Engineer: The target is an mRNA interferase from Fusobacterium, possibly just one domain of it: MVERGDIIIINFDPIKRHEQVGKRPVLVISNEKFYKIFKLAVILPITNNTKDFPFHVLLDNRTNIKGAILCEYLKTVDLEERKYNKVEELPEDLLEEVLEKVSLIFQ

The starting design is an 83-residue minibinder: MSEEEIKELRKILKKIVRIDEDEGISEEELAEYLAKLYPKYGDAARKIARKAAKMADRVSKSSIVAFVTLKAASYALEELEEE

Predicted structure:
């Protein structure tokens, strides 16, 4: 079960993907109903690259996961086919900033 | 939306996601799967396709796929609001 604002660790399959392999932190931005009905989630990657960029949101000391949320790299993942673990929740102010930046992409 | 319509939509969305995860879905392939929505969703499917085309120059392909999956699901359920 995932909901909007969850920071989770997803294990990406290294053999069949163009993506970086292994366990990666991501932010869930899709809501719980989307997950319940489709078993899909829309995520944003979290990276150690903390360069100041308009669509990046920097994590601060309120989270254990460090780095930046890349709001321009939305991805839908099938969570029925992947192992994942929830590790924490993004503070509400940062989540609002993320959703605002994502909404600009959908304009 | 009926239970059968939701099940069919789930199949389409999961196929799109699976193809994109495996190889990266092409714009042509994405359009083919969206076309399967037109008989049932009409204008909504058209609006999604037009917006996806406008985004193509501004965002990564994975973001276009995410937009399509979010909007198709949101429209079908009327309870998934995009922010």
């Amino acid at each position: 079960m995932v909901e909007r604002g969850d920071i989770i660790i997803i294990n990406f399959d290294p053999i069949k993907r163009h993506e970086q392999v292994g366990k990666r932190p991501v932010l869930v931005i899709s809501n719980e109903k989307f997950y319940k009905i489709f078993k899909l989630a829309v995520i944003l990657p979290i990276t150690n690259n903390t360069k100041d960029f308009p669509f990046h949101v920097l994590l601060d000391n309120r989270t254990n996961i460090k780095g930046a949320i890349l709001c321009e790299y939305l991805k839908t993942v099938d969570l029925e086919e992947r192992k994942y673990n929830k590790v924490e929740e993004l503070p509400e102010d940062l989540l609002e900033e993320v959703l605002e930046k994502v909404s600009l992409i959908f304009q | 939306m009926s239970e059968e319509e939701i099940k069919e939509l789930r199949k389409i969305l999961k196929k799109i996601v699976r193809i994109d995860e495996d190889e990266g879905i092409s714009e042509e392939e994405l359009a083919e799967y969206l076309a399967k929505l037109y008989p049932k969703y009409g204008d909504a499917a058209r609006k999604i396709a037009r917006k996806a085309a406008k985004m193509a120059d501004r965002v990564s392909k994975s973001s276009i796929v995410a937009f399509v999956t979010l909007k198709a699901a949101s429209y079908a359920l009327e309870e998934l609001e995009e922010e």

Where do they meet?

Analyst: Binder helices 1 and 4 lie against the target's helical Phe34, Ile37 and Phe38 and its strand residues Leu40, Val42 and Lys75 to Asp78. Binder helix 3 and the following loop reach target Ile105 to Gln107. All structures and binding changes here are computed predictions, not observations.

Engineer: What about p.Arg18Tyr/p.Ala66Arg/p.Glu79Asp? Binder Arg18 and Glu79 form salt bridges with target Glu81 and Lys33, respectively, and binder Ala66 rests on target Leu74 and Lys75.

Analyst: A large predicted loss, with no reliable binding pose. Arginine may crowd the alanine's space beside a positive lysine, but either salt bridge could also matter.

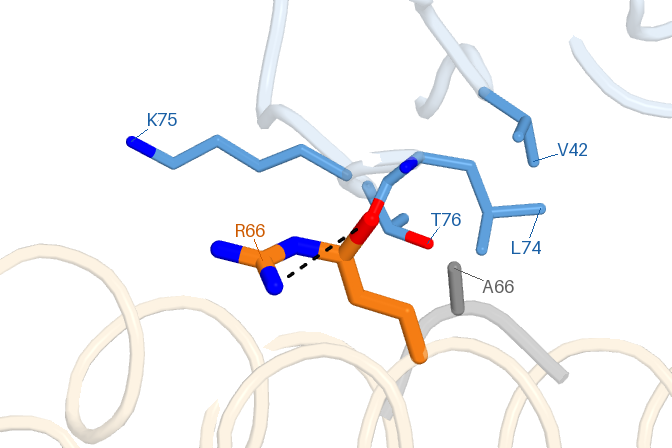
Replacement p.Ala66Arg near target Leu74, Lys75 and Thr76, with the old side chain gray, the new one orange and target residues blue. These views use one predicted model apiece and draw its polar contacts as dashes; only those that persist from model to model count as bonds in the text.

Engineer: And p.Ser62Trp? This helix 4 serine hydrogen-bonds to the backbone of target Leu74.

Analyst: It is expected to hurt. Tryptophan lies against target Lys75, but the serine's bond goes, as do those from binder Glu21 and Lys51 to the target backbone. The bulky ring probably shifts the fit.

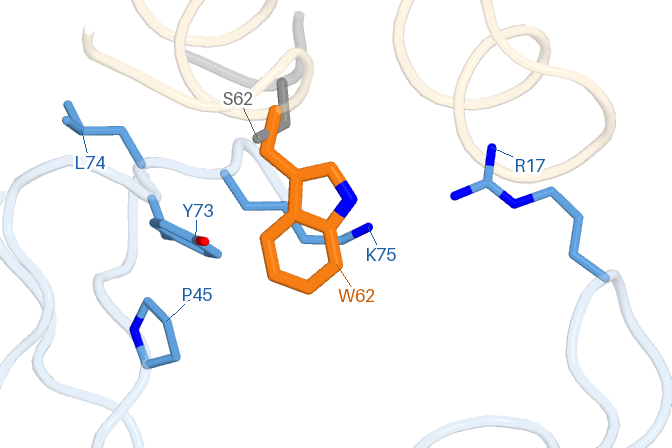
Replacement p.Ser62Trp near target Tyr73, Leu74 and Lys75.

Engineer: What does p.Val17Gly/p.Glu21Gln do in helix 1? Binder Val17 nestles against target Leu40, Thr76 and Val77. Binder Glu21 bonds to the target's Asp78 backbone and pairs with its Arg82.

Analyst: This mutant is expected to be a much weaker binder and cannot be placed reliably. Glycine removes a hydrophobic side chain and glutamine removes a charge, so either could be responsible.

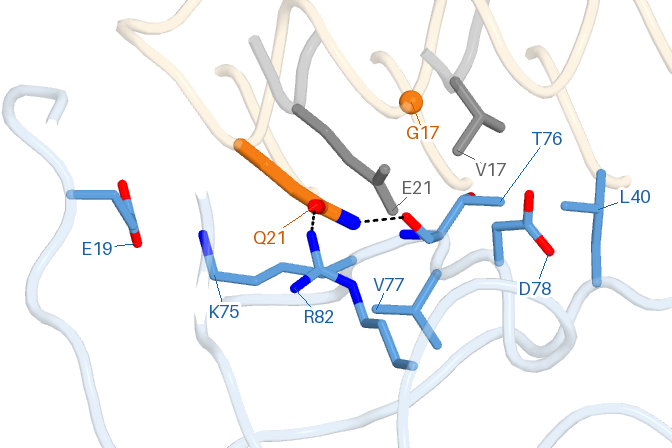
Replacements p.Val17Gly/p.Glu21Gln near target Leu40, Thr76, Val77, Asp78 and Arg82.

Engineer: How about p.Ser63Gln/p.Leu77Ile in helix 4? Binder Ser63 bonds to the backbone of target Glu72 and Leu74, and binder Leu77 touches target Ile37 and Phe38.

Analyst: The pair is expected to help, and becomes the best design so far. Gln63 keeps the bond to target Glu72 and leans on Leu74, while Ile77 meets target Lys33, Phe34 and Phe38. Better packing may outweigh the lost bonds from binder positions 62 and 63 to target Leu74, though neither replacement is isolated.

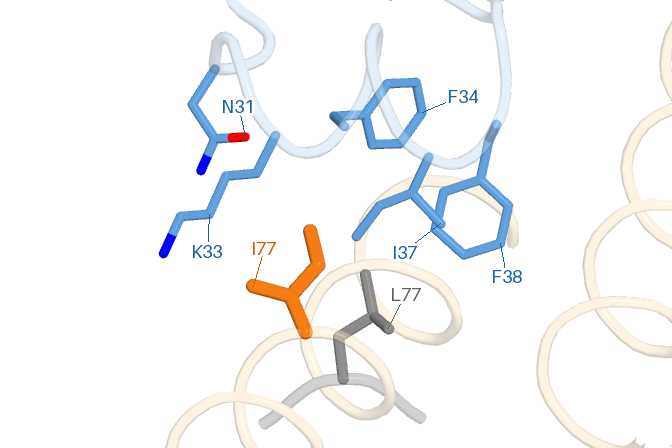
Replacement p.Leu77Ile near target Lys33, Phe34, Ile37 and Phe38.

Engineer: From there, p.Lys14Asn/p.Arg58Val? Binder Lys14 touches target Leu40 and forms salt bridges with Asp78 and Glu80. Binder Arg58, in the loop, bonds to the backbone of target Ile105 and Gln107.

Analyst: That is predicted to be very harmful, leaving the pose uncertain. Both long, positive side chains give way to short, neutral ones, which presumably cannot sustain those interactions.

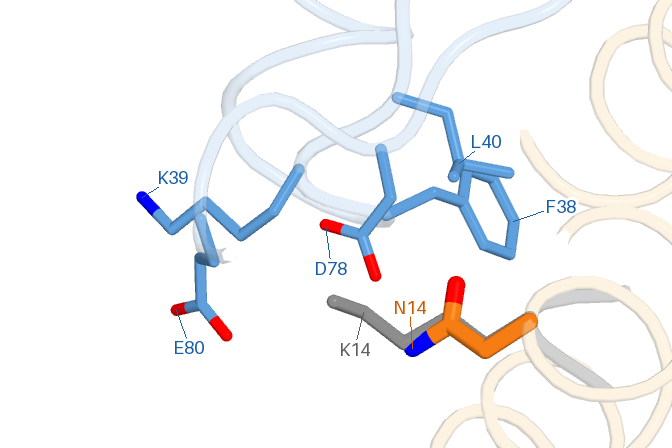
Replacement p.Lys14Asn near target Leu40, Asp78 and Glu80.

Engineer: What of p.Asp22Thr/p.Thr69Ala/p.Leu80Ala? Binder Thr69 touches and hydrogen-bonds to target Thr76. Binder Asp22 only grazes target Lys16 and Arg17, as binder Leu80 does target Ile37.

Analyst: A predicted loss. Ala69 touches target Phe34 instead, positions 22 and 80 make no lasting contact, and binder Ala66 leaves target Leu74. The missing threonine hydroxyl is a plausible cause, though not separated from the others.

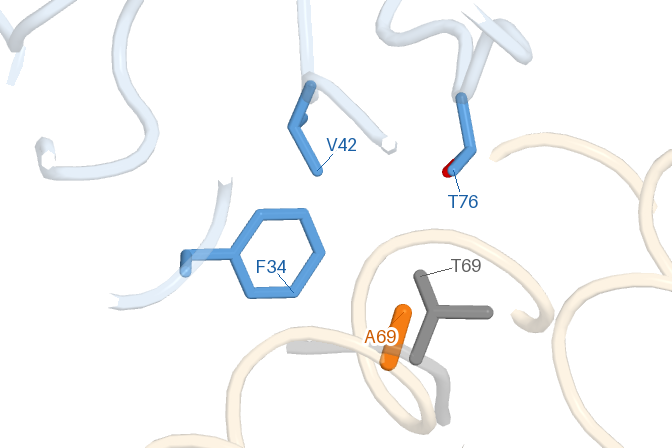
Replacement p.Thr69Ala near target Phe34, Val42 and Thr76.

Engineer: And p.Val59Arg? This loop valine only brushes target Ile105.

Analyst: A predicted gain, making this the best design so far. Arginine lies along target Ile105 and hydrogen-bonds to the backbone of Leu104 and Ile105. Carbonyls near a helix end often lack partners, which probably suits a long hydrogen-bond donor.

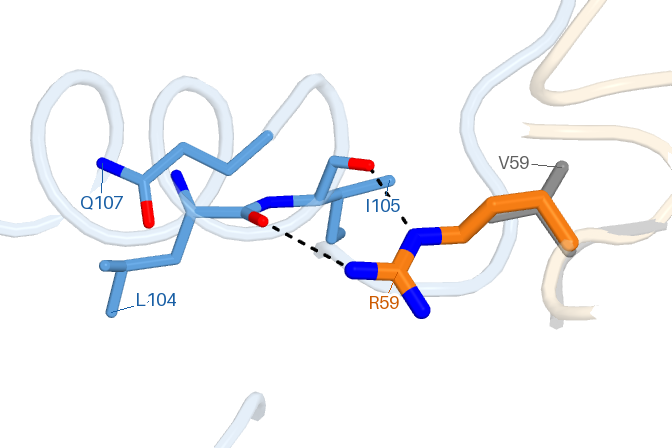
Replacement p.Val59Arg near target Leu104, Ile105 and Gln107.

Engineer: Then p.Lys14Arg/p.Met55Glu/p.Ile77Leu? Binder Lys14 pairs with target Asp78 and Glu80, binder Met55 in helix 3 covers target Phe106, and binder Ile77 touches target Lys33.

Analyst: These are expected to hurt badly, and no dependable pose emerges. I suspect the glutamate, which puts a charge against a hydrophobic ring, while the other replacements are conservative.

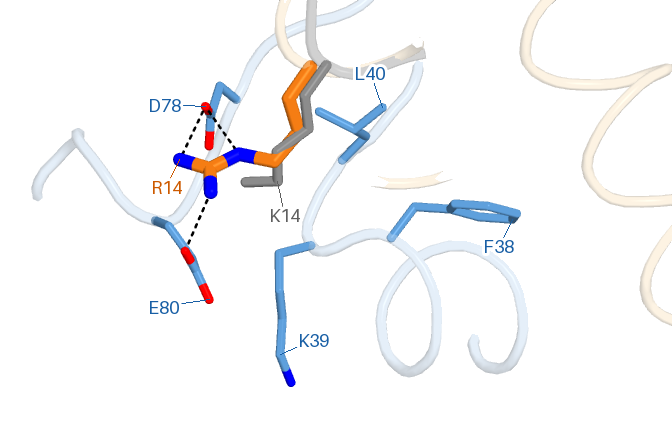
Replacement p.Lys14Arg near target Leu40, Asp78 and Glu80.

Engineer: How does p.Arg10Glu/p.Arg59Ile fare? Binder Arg10 in helix 1 bonds to the target's Ile37 backbone and rests on its Phe38. Binder Arg59 holds the backbone of target Leu104 and Ile105.

Analyst: The mutant is expected to be a weaker binder. Glu10 still touches target Phe38 but sits near the like-charged Glu80, and binder Lys14 loses its bridge to target Asp78. Ile59 reaches target Phe106 without the backbone bonds. Repulsion and lost hydrogen bonds may both contribute.

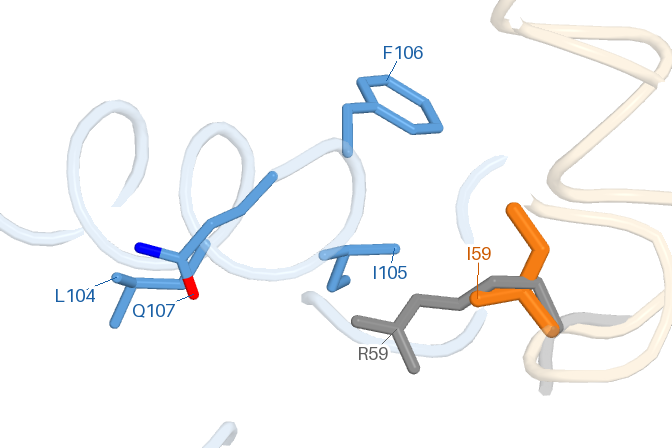
Replacement p.Arg59Ile near target Leu104, Ile105 and Phe106.

Engineer: What about p.Ser60Thr? This loop serine has no lasting target contact.

Analyst: It is predicted to be harmless but no improvement, so it is not kept. Threonine also stays clear of the target, which probably explains it. Binder Glu21 comes near the like-charged target Glu81, without evident cost.

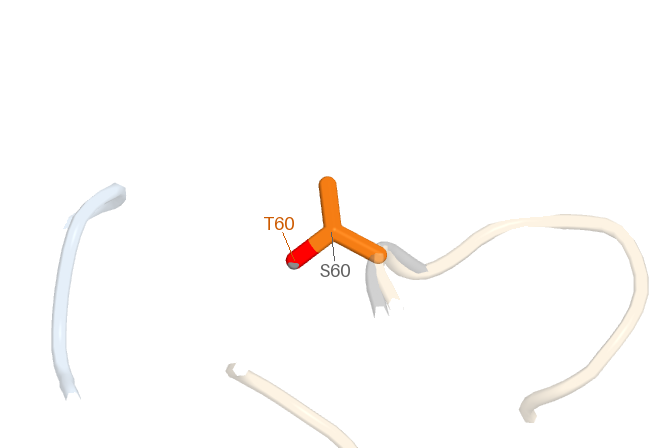
Replacement p.Ser60Thr, with no target residue close enough to draw.

Engineer: And p.Val17Lys/p.Glu21Gln/p.Thr69Phe? Binder Val17 sits against target Leu40, Thr76 and Val77, binder Glu21 engages target Asp78 and Arg82, and binder Thr69 bonds to target Thr76.

Analyst: The predicted loss is large, and the placement is unreliable. Lysine brings charge into a largely hydrophobic spot, glutamine cannot form the salt bridge, and phenylalanine swaps a hydroxyl for bulk. Any could be costly.

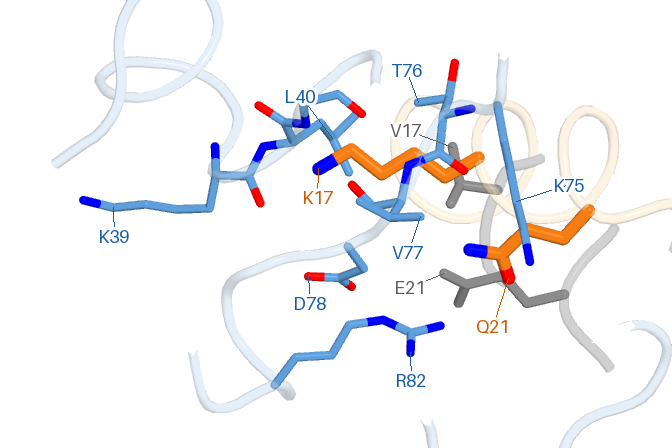
Replacements p.Val17Lys/p.Glu21Gln, with the mutant laid onto the earlier design's pose, near target Leu40, Thr76, Val77 and Arg82.

Engineer: What happens with p.Val65Gly/p.Leu80Lys in helix 4? Binder Val65 lightly touches target Thr76, and binder Leu80 skims target Ile37.

Analyst: They are predicted to be very harmful, with no trustworthy pose. Such faint contacts do not explain that. Glycine might loosen the helix, or lysine might be repelled by target Lys33.

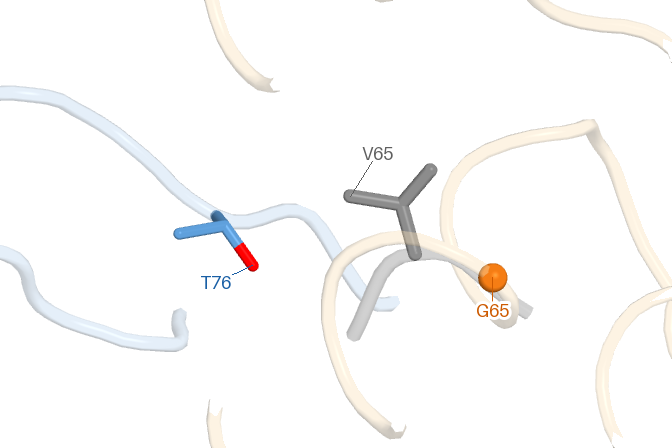
Replacement p.Val65Gly near target Thr76.

Engineer: How about p.Arg10Lys/p.Tyr41Phe/p.Ala73Gly? Binder Arg10 engages target Phe38 and the Ile37 backbone. Binder Tyr41 in helix 2 has no stable target contact, and binder Ala73 in helix 4 meets target Phe34 and Phe38.

Analyst: Together they are expected to help, giving a new best design so far. Lys10 keeps target Phe38 but drops the backbone bond, Phe41 stays away, and Gly73 only grazes the target's two rings. Binder Lys14 and Ala66 gain contact with target Leu40 and Lys75, respectively. The helices may settle better, but the contacts give no clear explanation.

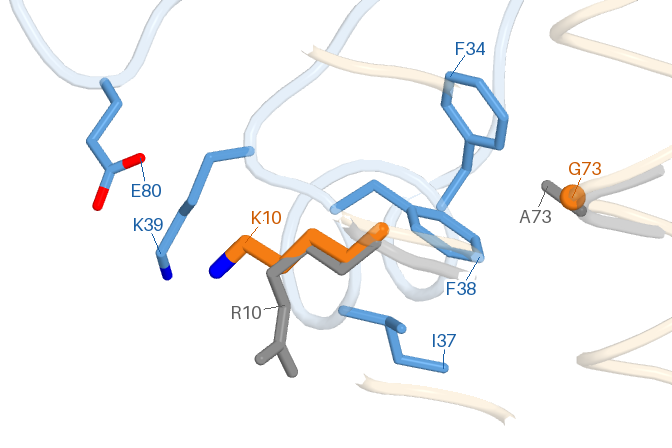
Replacements p.Arg10Lys/p.Ala73Gly near target Phe34, Ile37 and Phe38.

Engineer: And p.Thr69Ala/p.Ser74Asn? Binder Thr69 has its hydrogen bond to target Thr76, while binder Ser74 makes no consistent contact.

Analyst: This is predicted to be harmful. Ala69 just brushes target Phe34 and Thr76, and Asn74 skims target Asn31 and Phe34. Binder Gln63 and Ala66 both leave target Leu74. Both mutants with Ala69 show a predicted loss, which points to the threonine without isolating it.

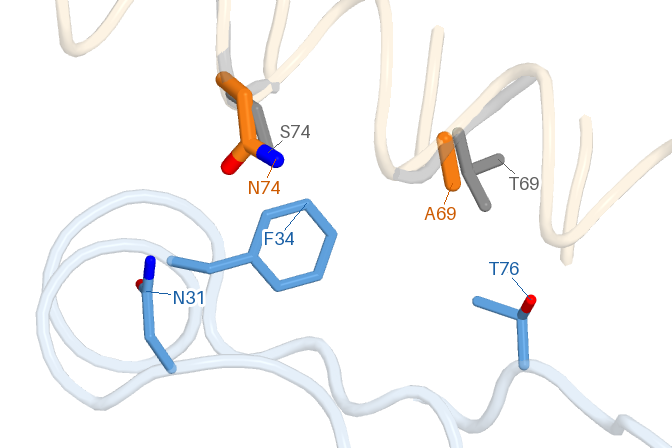
Replacements p.Thr69Ala/p.Ser74Asn near target Asn31, Phe34 and Thr76.

Engineer: What of p.Lys7Glu/p.Glu21Asp/p.Glu78Lys? Binder Glu21 hydrogen-bonds with target Arg17 and Asp78 and pairs with Arg82. Binder Lys7 and Glu78 hold no target contact.

Analyst: The prediction is essentially unchanged, so they are not carried forward. Asp21 loses those hydrogen bonds but forms salt bridges with target Lys75 and Arg82, suggesting that charge matters more than length here. The two reversed charges remain off the interface.

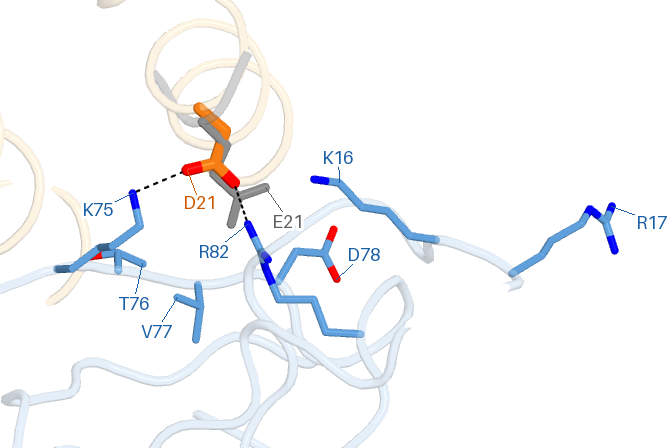
Replacement p.Glu21Asp near target Arg17, Lys75, Asp78 and Arg82.

Engineer: Then p.Glu27Pro/p.Ala44Glu/p.Met55Leu? Binder Met55 rests on target Phe106, while binder Glu27 in helix 2 and Ala44 in helix 3 are clear of the target.

Analyst: These are expected neither to help nor to hurt, and the best design so far stands. Pro27 and Glu44 stay clear, and Leu55 lightly touches target Ile105, Phe106 and Gln107. Another hydrophobic side chain seems acceptable there.

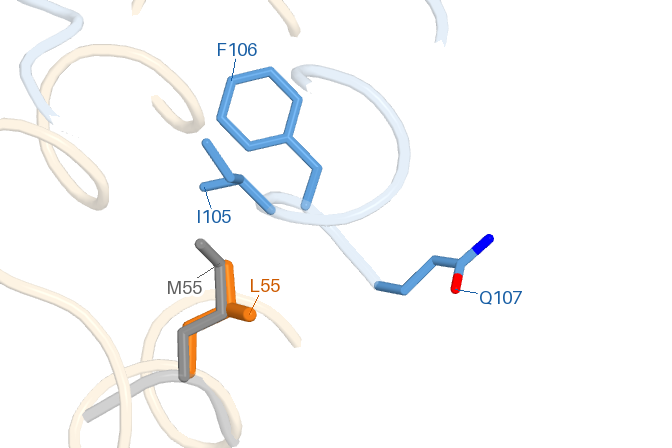
Replacement p.Met55Leu near target Ile105, Phe106 and Gln107.

Engineer: What about p.Val17His/p.Glu21Ala/p.Ser62Trp? Binder Val17 contacts target Leu40, Thr76 and Val77, and binder Glu21 engages target Arg17, Asp78 and Arg82. Binder Ser62 now only grazes target Leu74 and Lys75.

Analyst: A far weaker binder is expected, without a reliable pose. Histidine is larger and more polar than valine, alanine removes the charge, and the tryptophan alone was already a predicted loss. All may contribute.

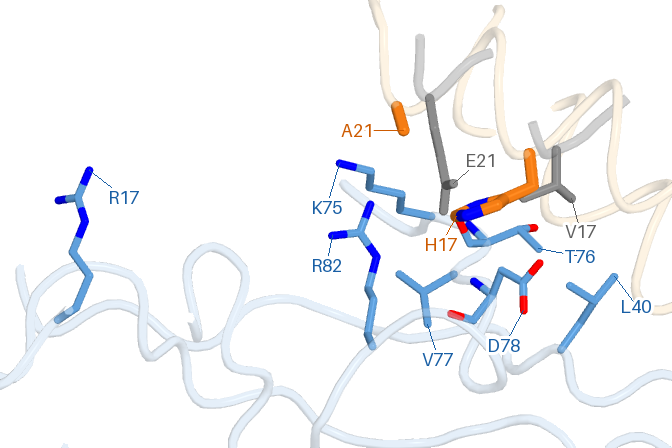
Replacements p.Val17His/p.Glu21Ala near target Leu40, Thr76, Val77 and Arg82.

Engineer: And p.Lys14Arg/p.Phe67Ser? Binder Lys14 touches target Leu40 and pairs with Asp78 and Glu80. Binder Phe67 in helix 4 lies against target Phe106.

Analyst: They are expected to hurt. Arg14 keeps both salt bridges and adds target Glu81, but leaves Leu40. Ser67 still touches target Phe106 with much less hydrophobic surface, which seems the likelier cause, although arginine is not cleared.

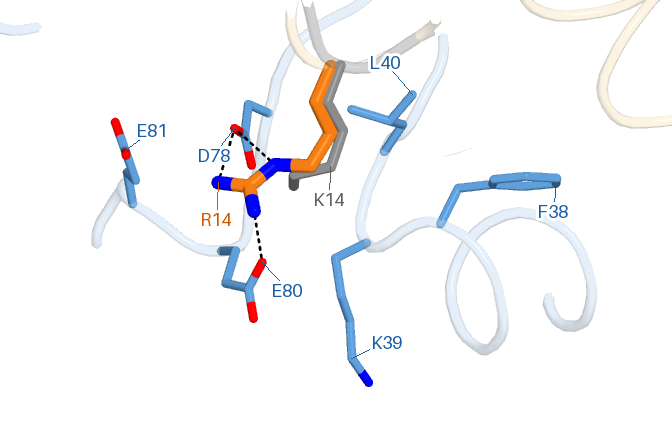
Replacement p.Lys14Arg near target Leu40, Asp78, Glu80 and Glu81.

Engineer: Which design is best overall?

Analyst: The one carrying p.Arg10Lys/p.Tyr41Phe/p.Val59Arg/p.Ser63Gln/p.Ala73Gly/p.Leu77Ile. It has a confidently modelled interface and is expected to be a much stronger binder than the start: MSEEEIKELKKILKKIVRIDEDEGISEEELAEYLAKLYPKFGDAARKIARKAAKMADRRSKSQIVAFVTLKAGSYAIEELEEE

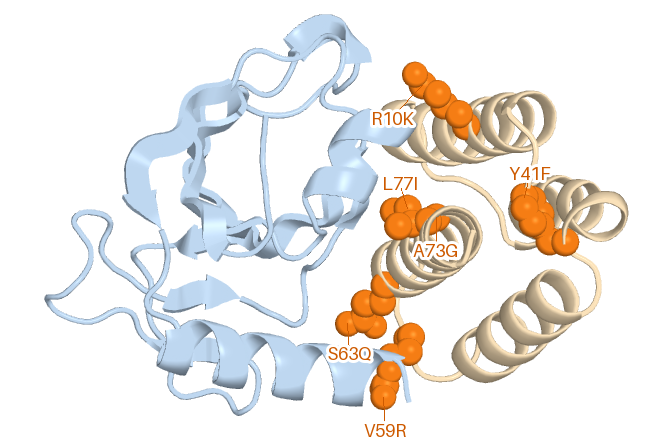
The final complex, target pale blue and binder pale orange, with side chains that differ from the start as orange spheres.

Engineer: So what does this target want from a binder?

Analyst: The predictions favor hydrophobic cover from binder Leu9, Leu13, Val17, Leu70 and Ile77 over target Phe34, Phe38, Leu40 and Val42, and from binder Phe67 and Met55 or Leu55 over target Phe106. They favor a positive residue at binder position 14 facing target Asp78 and Glu80, and an acidic one at 21 facing target Arg82. Along the target's Glu72 to Thr76 stretch, binder Gln63, a small Ala66 and the hydroxyl of Thr69 appear to fit. Binder Arg58 and Arg59 supply hydrogen bonds to the backbone at the target's end, with Arg59 the only predicted gain traced to a single replacement.

They argue against bulk at binder position 62 and, less certainly because those replacements come in groups, against bulk at 66, negative charge at 10 or 55, shrinking 67 or 69, and losing the valine at 17 together with the acid at 21.